Student: The target is a DUF3630 family protein: MHFGLERYQLAPCSVVLSLSEFDFDRFPQWGEVLLAQLPATLIEAQLDGDLHSWLIDFEDCRLLLKAEHYSEAVWLEPIDPVQSQAVMDYLAQLFERGFHLVV

The starting nanobody, numbered sequentially along its chain, is: QVQLVESGGGLVQAGGSLRLSCAASGYIDSIYKMGWYRQAPGKERELVAGIYRLTGRTYYADSVKGRFTISRDNAKNTVYLQMNSLKPEDTAVYYCAAEGRTPSSTEYWGQGTQVTVSS

Co-folded model of the target and the binder:
């Protein structure tokens, strides 16, 4: 499973991911593997209808990892965009180079 | 297993400078940040400065902001603390520390290096 960068949007701040394959129902499985490989820690997981929202911690920055069913979109957004700018820049570059997920 | 080796401590006059080094070896991929702590006689160990492994973001205790600078050399797995405008109250044993990602994860500590600032 491969992740790339679809778009890095600065306002509002988001890192939109491209995936080689999208399976909304399997998000908890491949989401956990993604977090282990970044690495990042899962703080809280929420599923609201067709939207997964995972609160994660990456280098002491709180981010949301989101996946939406019908658009098949996956993205990261910061809780505090000002304090998270360096983390979001890093993550955008990481995914732009291509990120292989070992499942 | 991570080993941390500090160097660069010593005796210096107030207003002087020192540079501490901390070389890390072993299973360093488990580490998400490194930093410096200090402990003066009769006091609790306190944070001085830290640096995140992946992004290189830094943070400092208020008492050292503007005087101390933490940096890294990823090729050498080494973290540095440049200490300028030293004061007698900076006198302490300085410890290098490395932290893993989980709350119950391993903390690694160096042996400590003495810094003495004379007035």
């Amino acid at each position: 499973m491969h992740f790339g960068l679809e778009r890095y949007q600065l306002a509002p701040c988001s890192v939109v991911l491209s995936l080689s394959e999208f399976d909304f129902d399997r998000f908890p499985q491949w989401g956990e593997v993604l977090l282990a490989q970044l690495p990042a820690t899962l703080i809280e997981a929420q599923l609201d209808g067709d939207l997964h929202s995972w609160l994660i911690d990456f280098e002491d920055c709180r981010l949301l990892l989101k996946a939406e069913h019908y658009s098949e979109a996956v993205w990261l957004e910061p809780i505090d965009p000002v304090q998270s700018q360096a983390v979001m820049d890093y993550l955008a570059q990481l995914f732009e180079r291509g990120f292989h997920l070992v499942v | 297993q991570v080993q941390l080796v500090e160097s660069g401590g010593g005796l210096v006059q107030a207003g002087g400078s020192l540079r501490l080094s901390c070389a890390a070896s072993g299973y360093i991929d488990s580490i998400y940040k490194m930093g410096w702590y200090r402990q003066a006689p009769g006091k609790e160990r306190e944070l001085v400065a830290g640096i995140y492994r992946l992004t290189g973001r830094t943070y400092y205790a208020d008492s050292v902001k503007g005087r101390f600078t933490i940096s890294r050399d990823n090729a050498k797995n080494t973290v540095y603390l440049q200490m300028n405008s030293l004061k007698p109250e900076d006198t302490a044993v300085y410890y290098c520390a490395a932290e893993g990602r989980t709350p119950s994860s391993t903390e690694y500590w160096g042996q400590g290096t003495q810094v003495t600032v004379s007035s």

Tutor: Every structure and binding verdict here is a prediction from a modeled interface, not a measurement.

Student: The first candidate edits the binder's Thr55 to Ser, Arg101 to Tyr and Ser104 to Pro. Is it a predicted upgrade or downgrade?

Tutor: An upgrade, and it becomes the current lead. In CDR2, Ser55 keeps threonine's hydrogen bonds to the target's Glu59 and still touches Val87, but no longer packs against Glu59 or Tyr90. In CDR3, Tyr101 rests on the target's Pro39 as arginine did, and position 104 makes no lasting contact. These contacts don't explain the gain.

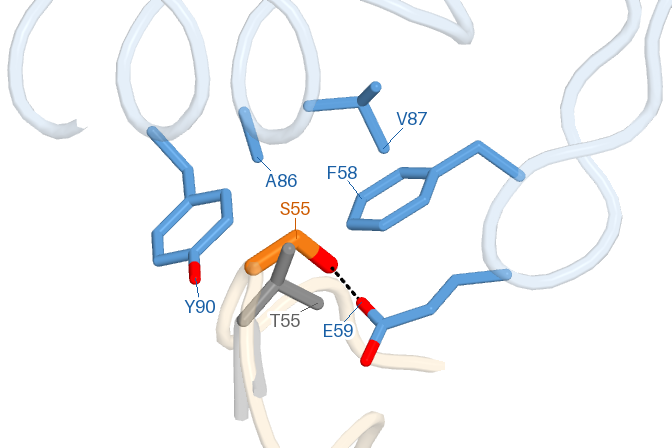
Thr55 to Ser beside the target's Glu59, Val87 and Tyr90, with the old side chain gray, the new orange and the target blue. In every panel, a dashed line is a polar contact in that particular model; some don't hold up in repeat predictions, and the text doesn't count them.

Student: Are Tyr32 to Phe, Arg57 to Gly and Tyr101 to Phe likely to make the binder stickier?

Tutor: No, likely far less sticky, with no reliable pose. Both tyrosines lose only a hydroxyl, but glycine removes the whole Arg57 side chain, which hydrogen-bonds to the target's Glu59 backbone and lies against Cys61 and Ala86. That may be the larger loss.

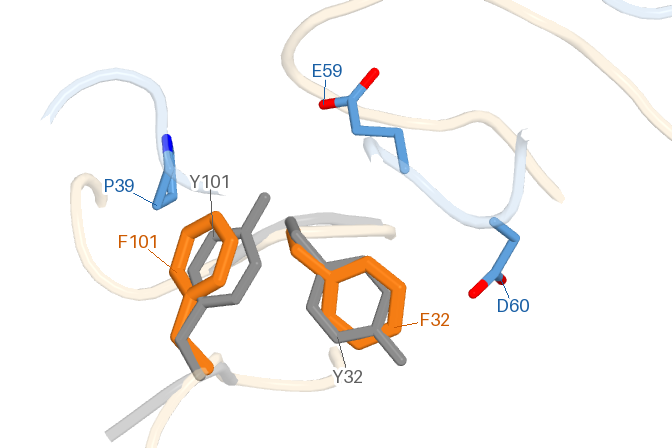
Tyr101 to Phe and Tyr32 to Phe, overlaid on the lead's pose near the target's Pro39, Glu59 and Asp60.

Student: With Tyr32 to Leu, Tyr52 to Thr and Arg57 to His, is predicted binding better, worse or the same as the current lead's?

Tutor: Much worse, and the binder's placement is uncertain. The lead's Tyr52 packs against the target's Glu59 and Asp60 and hydrogen-bonds to Asp60. Threonine also has a hydroxyl, but probably lacks the reach, and histidine shortens position 57 too.

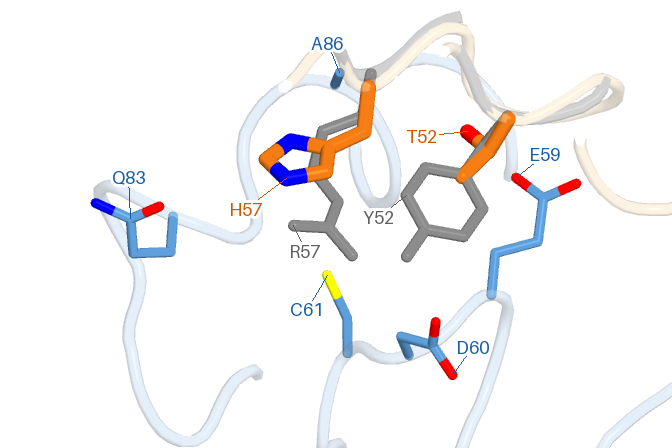
Arg57 to His and Tyr52 to Thr, overlaid on the lead's pose by the target's Glu59, Asp60 and Cys61.

Student: Is a candidate with Tyr32 to Leu, Leu54 to Lys and Arg57 to Gln worth pursuing?

Tutor: No, it is predicted to bind far worse, without a dependable pose. Leu54 nestles against the target's Phe58 and Tyr90, an aromatic patch that plausibly suits a hydrocarbon better than a charge. Glutamine also removes arginine's positive charge near the acidic loop.

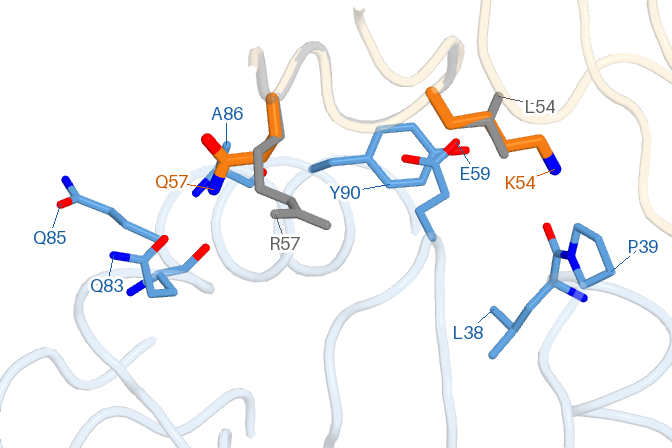
Leu54 to Lys and Arg57 to Gln, overlaid on the lead's pose near the target's Glu59, Ala86 and Tyr90.

Student: Do Ser30 to Ile, Tyr32 to Lys and Arg53 to Ser amount to an upgrade or a downgrade?

Tutor: A large predicted upgrade, and this is now the current lead. In CDR1, Tyr32 only grazed the target's Glu59 and Asp60, whereas Lys32 forms a salt bridge with Asp60, joining the binder's Lys33. Arg53 hardly met Glu59, but Ser53 hydrogen-bonds to it through its own backbone. Position 30 stays off the target, and the binder's Glu99 now sits near the like-charged Asp60. The new bonds probably help, though no edit is tested alone.

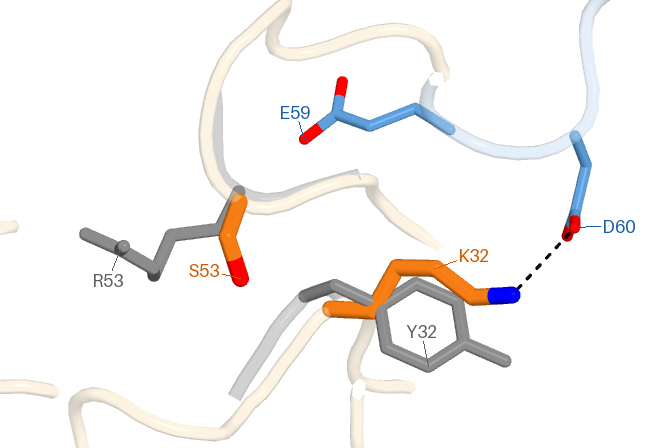
Tyr32 to Lys and Arg53 to Ser beside the target's Glu59 and Asp60.

Student: Should Ser55 to Leu, Arg57 to Asn and Tyr101 to Arg make it stickier?

Tutor: No, likely much less sticky, and no convincing pose emerges. Leucine lacks the hydroxyl that Ser55 offers the target's Glu59, and asparagine may be too short to cover Cys61 and Ala86 as Arg57 does.

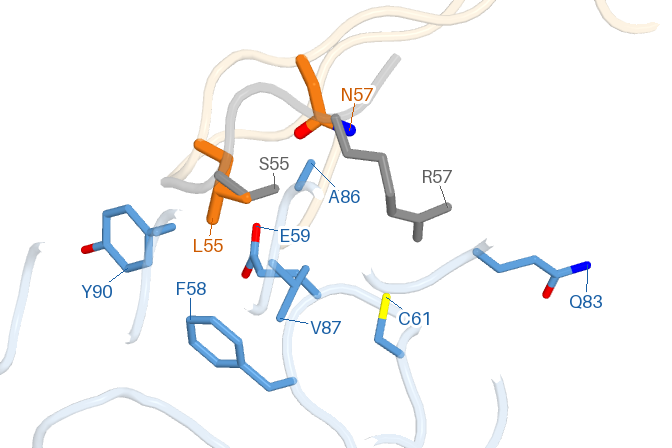
Ser55 to Leu and Arg57 to Asn near the target's Glu59, Cys61 and Val87.

Student: How does Lys32 to Arg, with Leu54 to Glu and Tyr101 to Ile, compare with the current lead?

Tutor: Far worse in predicted binding. Arg32 keeps the salt bridge to the target's Asp60, and Ile101 still touches Pro39. Glu54 stays against Phe58 and Tyr90, but puts a negative charge on that greasy patch near Glu59, a likely cost. The binder's Ser53 also loses its bond to Glu59, while Ser55 and Arg57 slip off Val87 and Cys61, respectively.

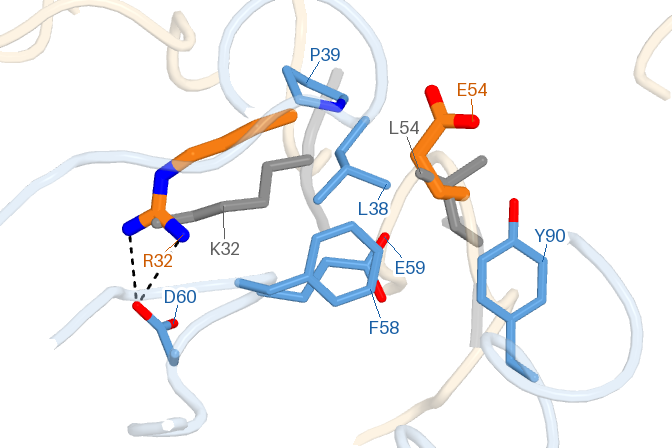
Leu54 to Glu and Lys32 to Arg by the target's Phe58, Asp60 and Tyr90.

Student: Are Ser55 to Met, Arg57 to Gly and Tyr101 to Glu worth pursuing?

Tutor: No, modeled binding is much worse and the pose is unresolved. Methionine and glycine give up the side chains that hydrogen-bond to the target's Glu59, and glutamate replaces a ring suited to Pro39 with a charge.

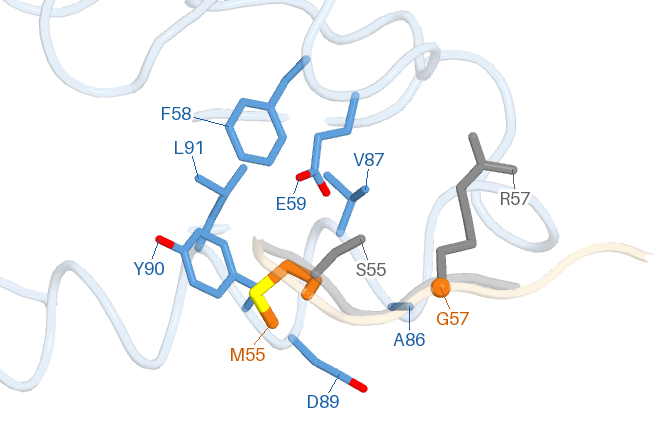
Ser55 to Met and Arg57 to Gly, overlaid on the lead's pose near the target's Glu59, Ala86 and Val87.

Student: Upgrade or downgrade for Lys33 to Arg, Leu54 to Val and Arg57 to His?

Tutor: A large predicted downgrade, despite new contacts. Val54 additionally touches the target's Val87, and His57 trades its Glu59 hydrogen bond for bonds to Asp60 and the Gln83 backbone. But Arg33 has no steady contact, and the binder's Lys32 and Tyr52 lose their bonds to Asp60. With both salt bridges gone, the additions apparently cannot compensate.

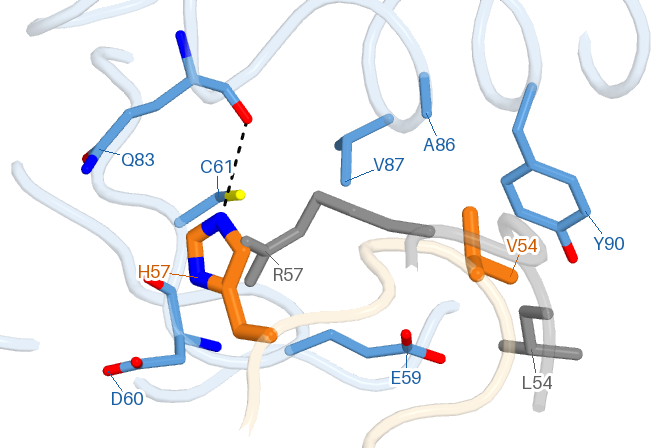
Leu54 to Val and Arg57 to His near the target's Asp60, Gln83 and Val87.

Student: Is the binder likely stickier with Tyr52 to Thr, Leu54 to Ile and Tyr101 to Glu?

Tutor: No, likely far less sticky, with no trustworthy pose. Threonine removes the ring lying across the target's Glu59 and Asp60. Isoleucine stays hydrophobic but branches nearer the backbone, which could alter the fit against Phe58 and Tyr90.

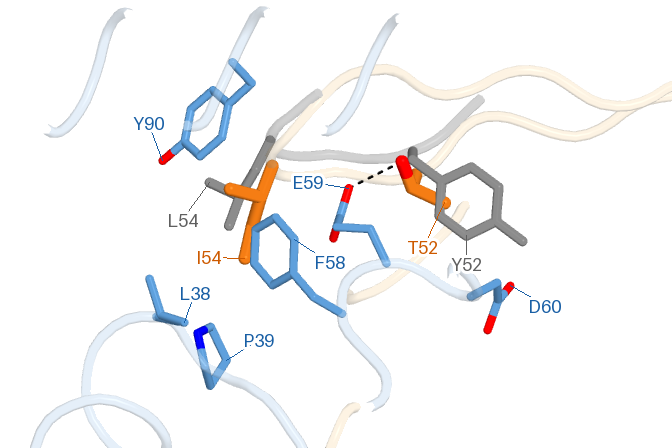
Leu54 to Ile and Tyr52 to Thr by the target's Phe58, Asp60 and Tyr90.

Student: Better, worse or the same with Lys32 to Asp, Leu54 to Val and Tyr101 to Gln?

Tutor: Much worse, as modeled. Asp32 turns a salt bridge with the target's Asp60 into a meeting of like charges, a probable penalty. Val54 still touches Phe58 and Tyr90, but Gln101 leaves Pro39. The binder's Ser53 loses its bond to Glu59, although Arg57 gains a salt bridge there.

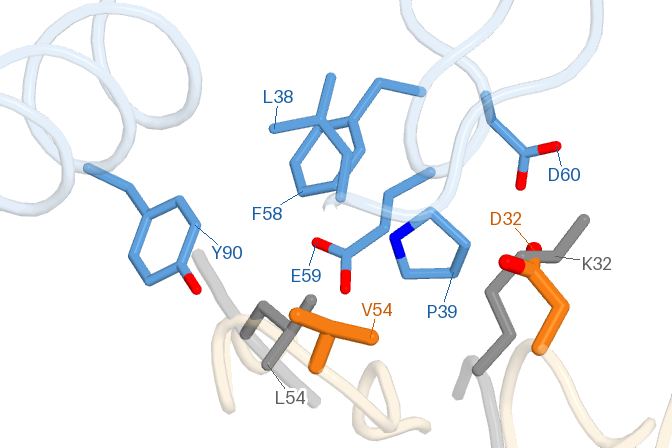
Leu54 to Val and Lys32 to Asp near the target's Phe58, Asp60 and Tyr90.

Student: Is it worth pursuing Ser53 to Leu, Leu54 to Ile and Ser55 to Gly?

Tutor: No, it is expected to bind far worse, and its placement is unclear. In the lead, all three positions hydrogen-bond to the target's Glu59 through their backbones. New side chains could reshape that turn, and glycine adds flexibility while removing a hydroxyl.

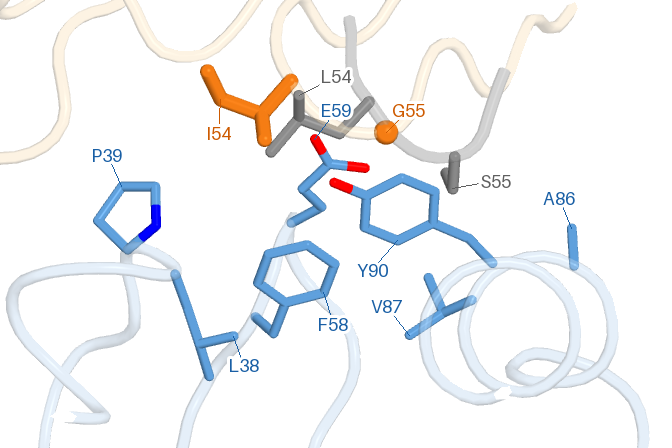
Leu54 to Ile and Ser55 to Gly near the target's Phe58, Glu59 and Tyr90.

Student: Are Ser55 to Thr, Tyr101 to Lys and Thr106 to Val an upgrade or a downgrade?

Tutor: A predicted downgrade. Thr55 keeps the hydrogen bonds to the target's Glu59 and regains packing on Glu59 and Tyr90. Lys101 still meets Pro39, and position 106 stays clear. The binder's Pro103 picks up the target's Thr41 while Arg57 loses Cys61. This mirrors the first candidate, hinting that Ser55, Tyr101 or both are preferable.

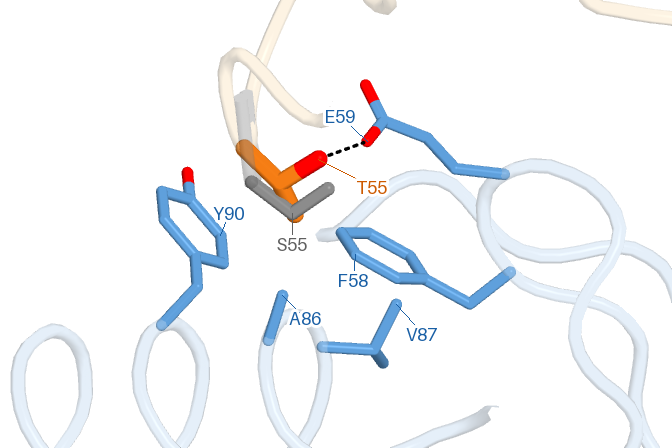
Ser55 to Thr beside the target's Glu59, Val87 and Tyr90.

Student: Would Glu99 to Lys, Gly100 to Leu and Pro104 to Thr make it stickier?

Tutor: No, likely less sticky. Lys99 removes the like-charge pairing with the target's Asp60, but none of the new residues makes a lasting contact. The contacts leave the decline unexplained, though replacing glycine and proline might change CDR3's shape.

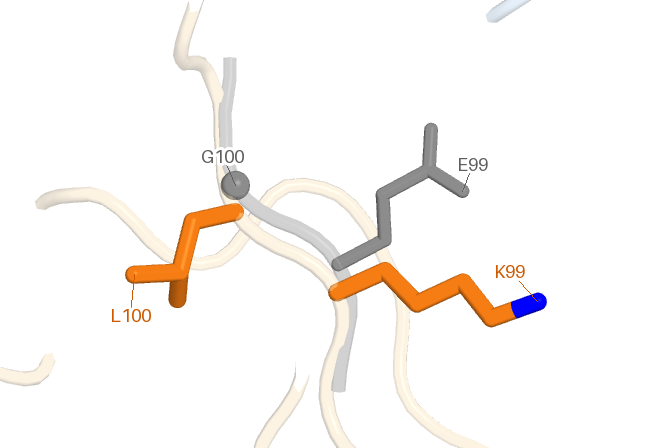
Glu99 to Lys and Gly100 to Leu, with no target residue close enough to draw.

Student: Where do Lys33 to Ile, Tyr52 to Lys and Tyr101 to Phe stand against the current lead?

Tutor: Far worse in the prediction, with no settled pose. Isoleucine cannot make Lys33's salt bridge to the target's Asp60. Lysine at 52 supplies a positive charge nearby, but probably cannot replace tyrosine's flat packing surface.

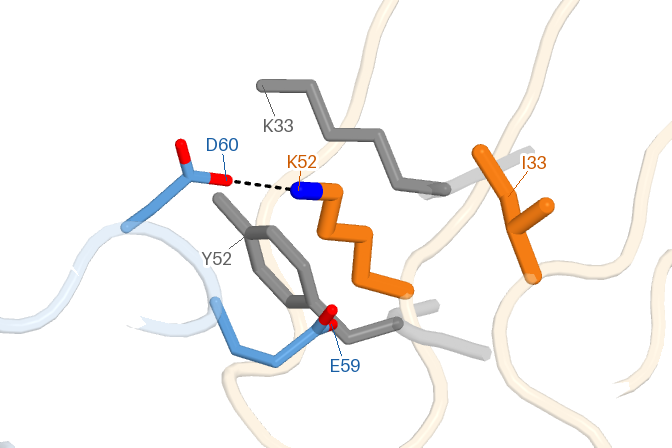
Tyr52 to Lys and Lys33 to Ile by the target's Glu59 and Asp60.

Student: Does a candidate with Tyr52 to His, Leu54 to Met and Ser55 to Glu merit pursuit?

Tutor: No, computed binding is much worse and the pose is doubtful. Histidine shortens the reach toward the target's Asp60, and methionine changes the shape meeting Phe58. Glutamate puts an acid where serine bonds to the target's Glu59, inviting repulsion.

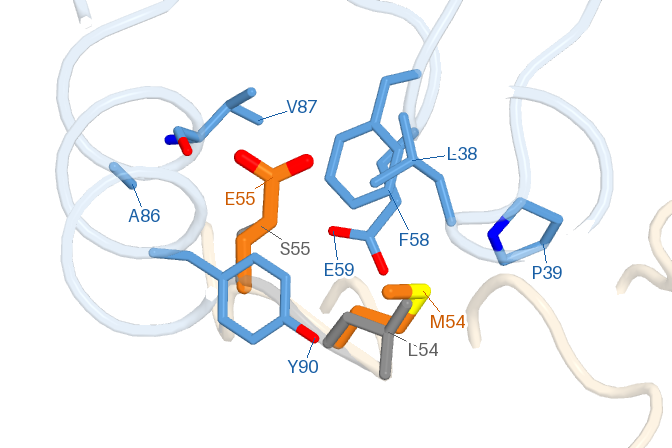
Leu54 to Met and Ser55 to Glu, overlaid on the lead's pose near the target's Phe58, Glu59 and Tyr90.

Student: Is Lys33 to Arg, with Tyr52 to Ser and Leu54 to Thr, an upgrade or a downgrade?

Tutor: A steep predicted downgrade, lacking a credible pose. Small polar residues replace the two that cover the target's Phe58, Glu59, Asp60 and Tyr90, probably leaving gaps. Arg33 keeps the charge, but missed Asp60 in an earlier candidate.

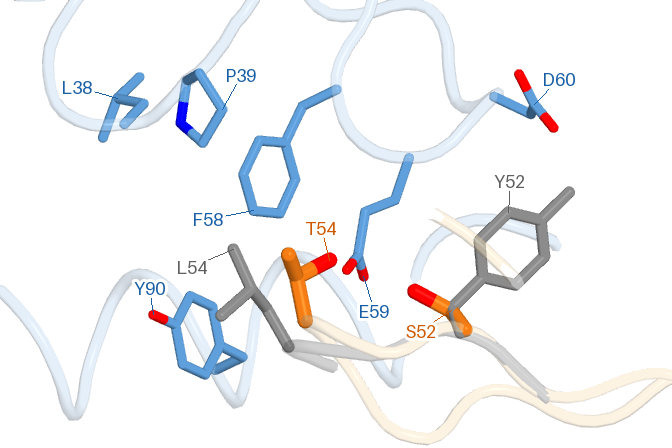
Leu54 to Thr and Tyr52 to Ser, overlaid on the lead's pose by the target's Phe58, Asp60 and Tyr90.

Student: Are Lys32 to Arg, Arg57 to Lys and Tyr101 to Leu likely to add stickiness?

Tutor: No, likely far less sticky, and the binder cannot be placed reliably. Every charge is preserved, so shape may matter. Lysine lacks Arg57's broad, flat tip for meeting the target's Glu59 backbone and Cys61, and leucine removes the ring at Pro39.

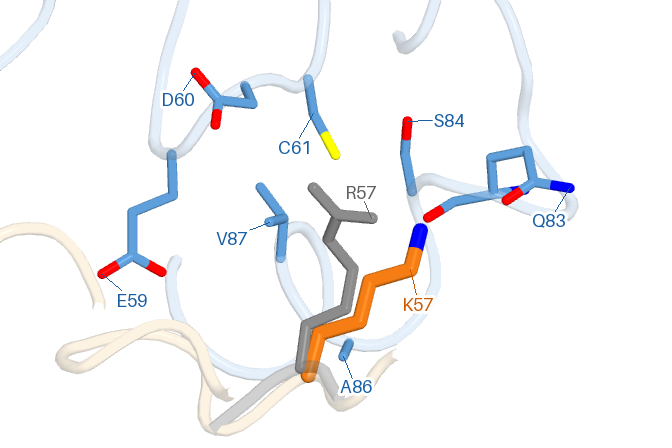
Arg57 to Lys, overlaid on the lead's pose near the target's Glu59, Cys61 and Ala86.

Student: Which design comes out best overall?

Tutor: The fifth candidate, with a confidently modeled interface and far better predicted binding than the start. It carries Ser30 to Ile, Tyr32 to Lys, Arg53 to Ser, Thr55 to Ser, Arg101 to Tyr and Ser104 to Pro.

Its sequence is: QVQLVESGGGLVQAGGSLRLSCAASGYIDIIKKMGWYRQAPGKERELVAGIYSLSGRTYYADSVKGRFTISRDNAKNTVYLQMNSLKPEDTAVYYCAAEGYTPPSTEYWGQGTQVTVSS

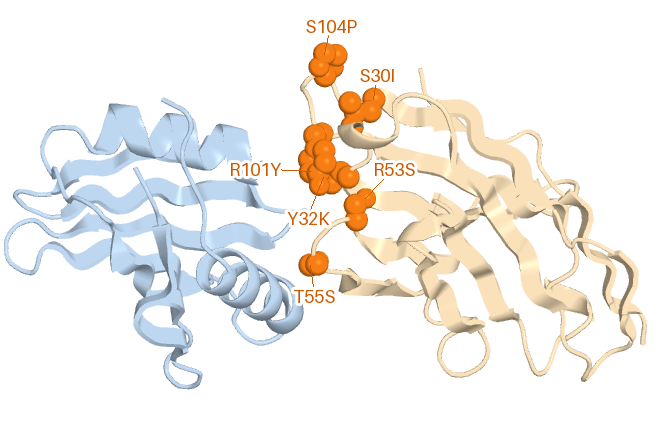
The final complex, with the target pale blue, the binder pale orange and side chains that differ from the start as orange spheres.

Student: What does this target want from a binder?

Tutor: The predictions favor a grip on its acidic loop. The target's Asp60 takes salt bridges from the binder's Lys32 and Lys33 and a hydrogen bond from Tyr52. Its Glu59 is held by the binder's backbone at 53 to 55, a small hydroxyl side chain at 55, and Arg57. Around that loop, hydrophobic Leu54 covers the target's Phe58 and Tyr90, and Tyr101 covers Pro39.

They disfavor acids at binder positions 32, 54, 55 and 101, and loss of the hydroxyl at 55. Every candidate replacing Lys33, Tyr52, Leu54 or Arg57 fares far worse, even with similar residues. Since edits always come in threes, these preferences are inferences rather than isolated effects.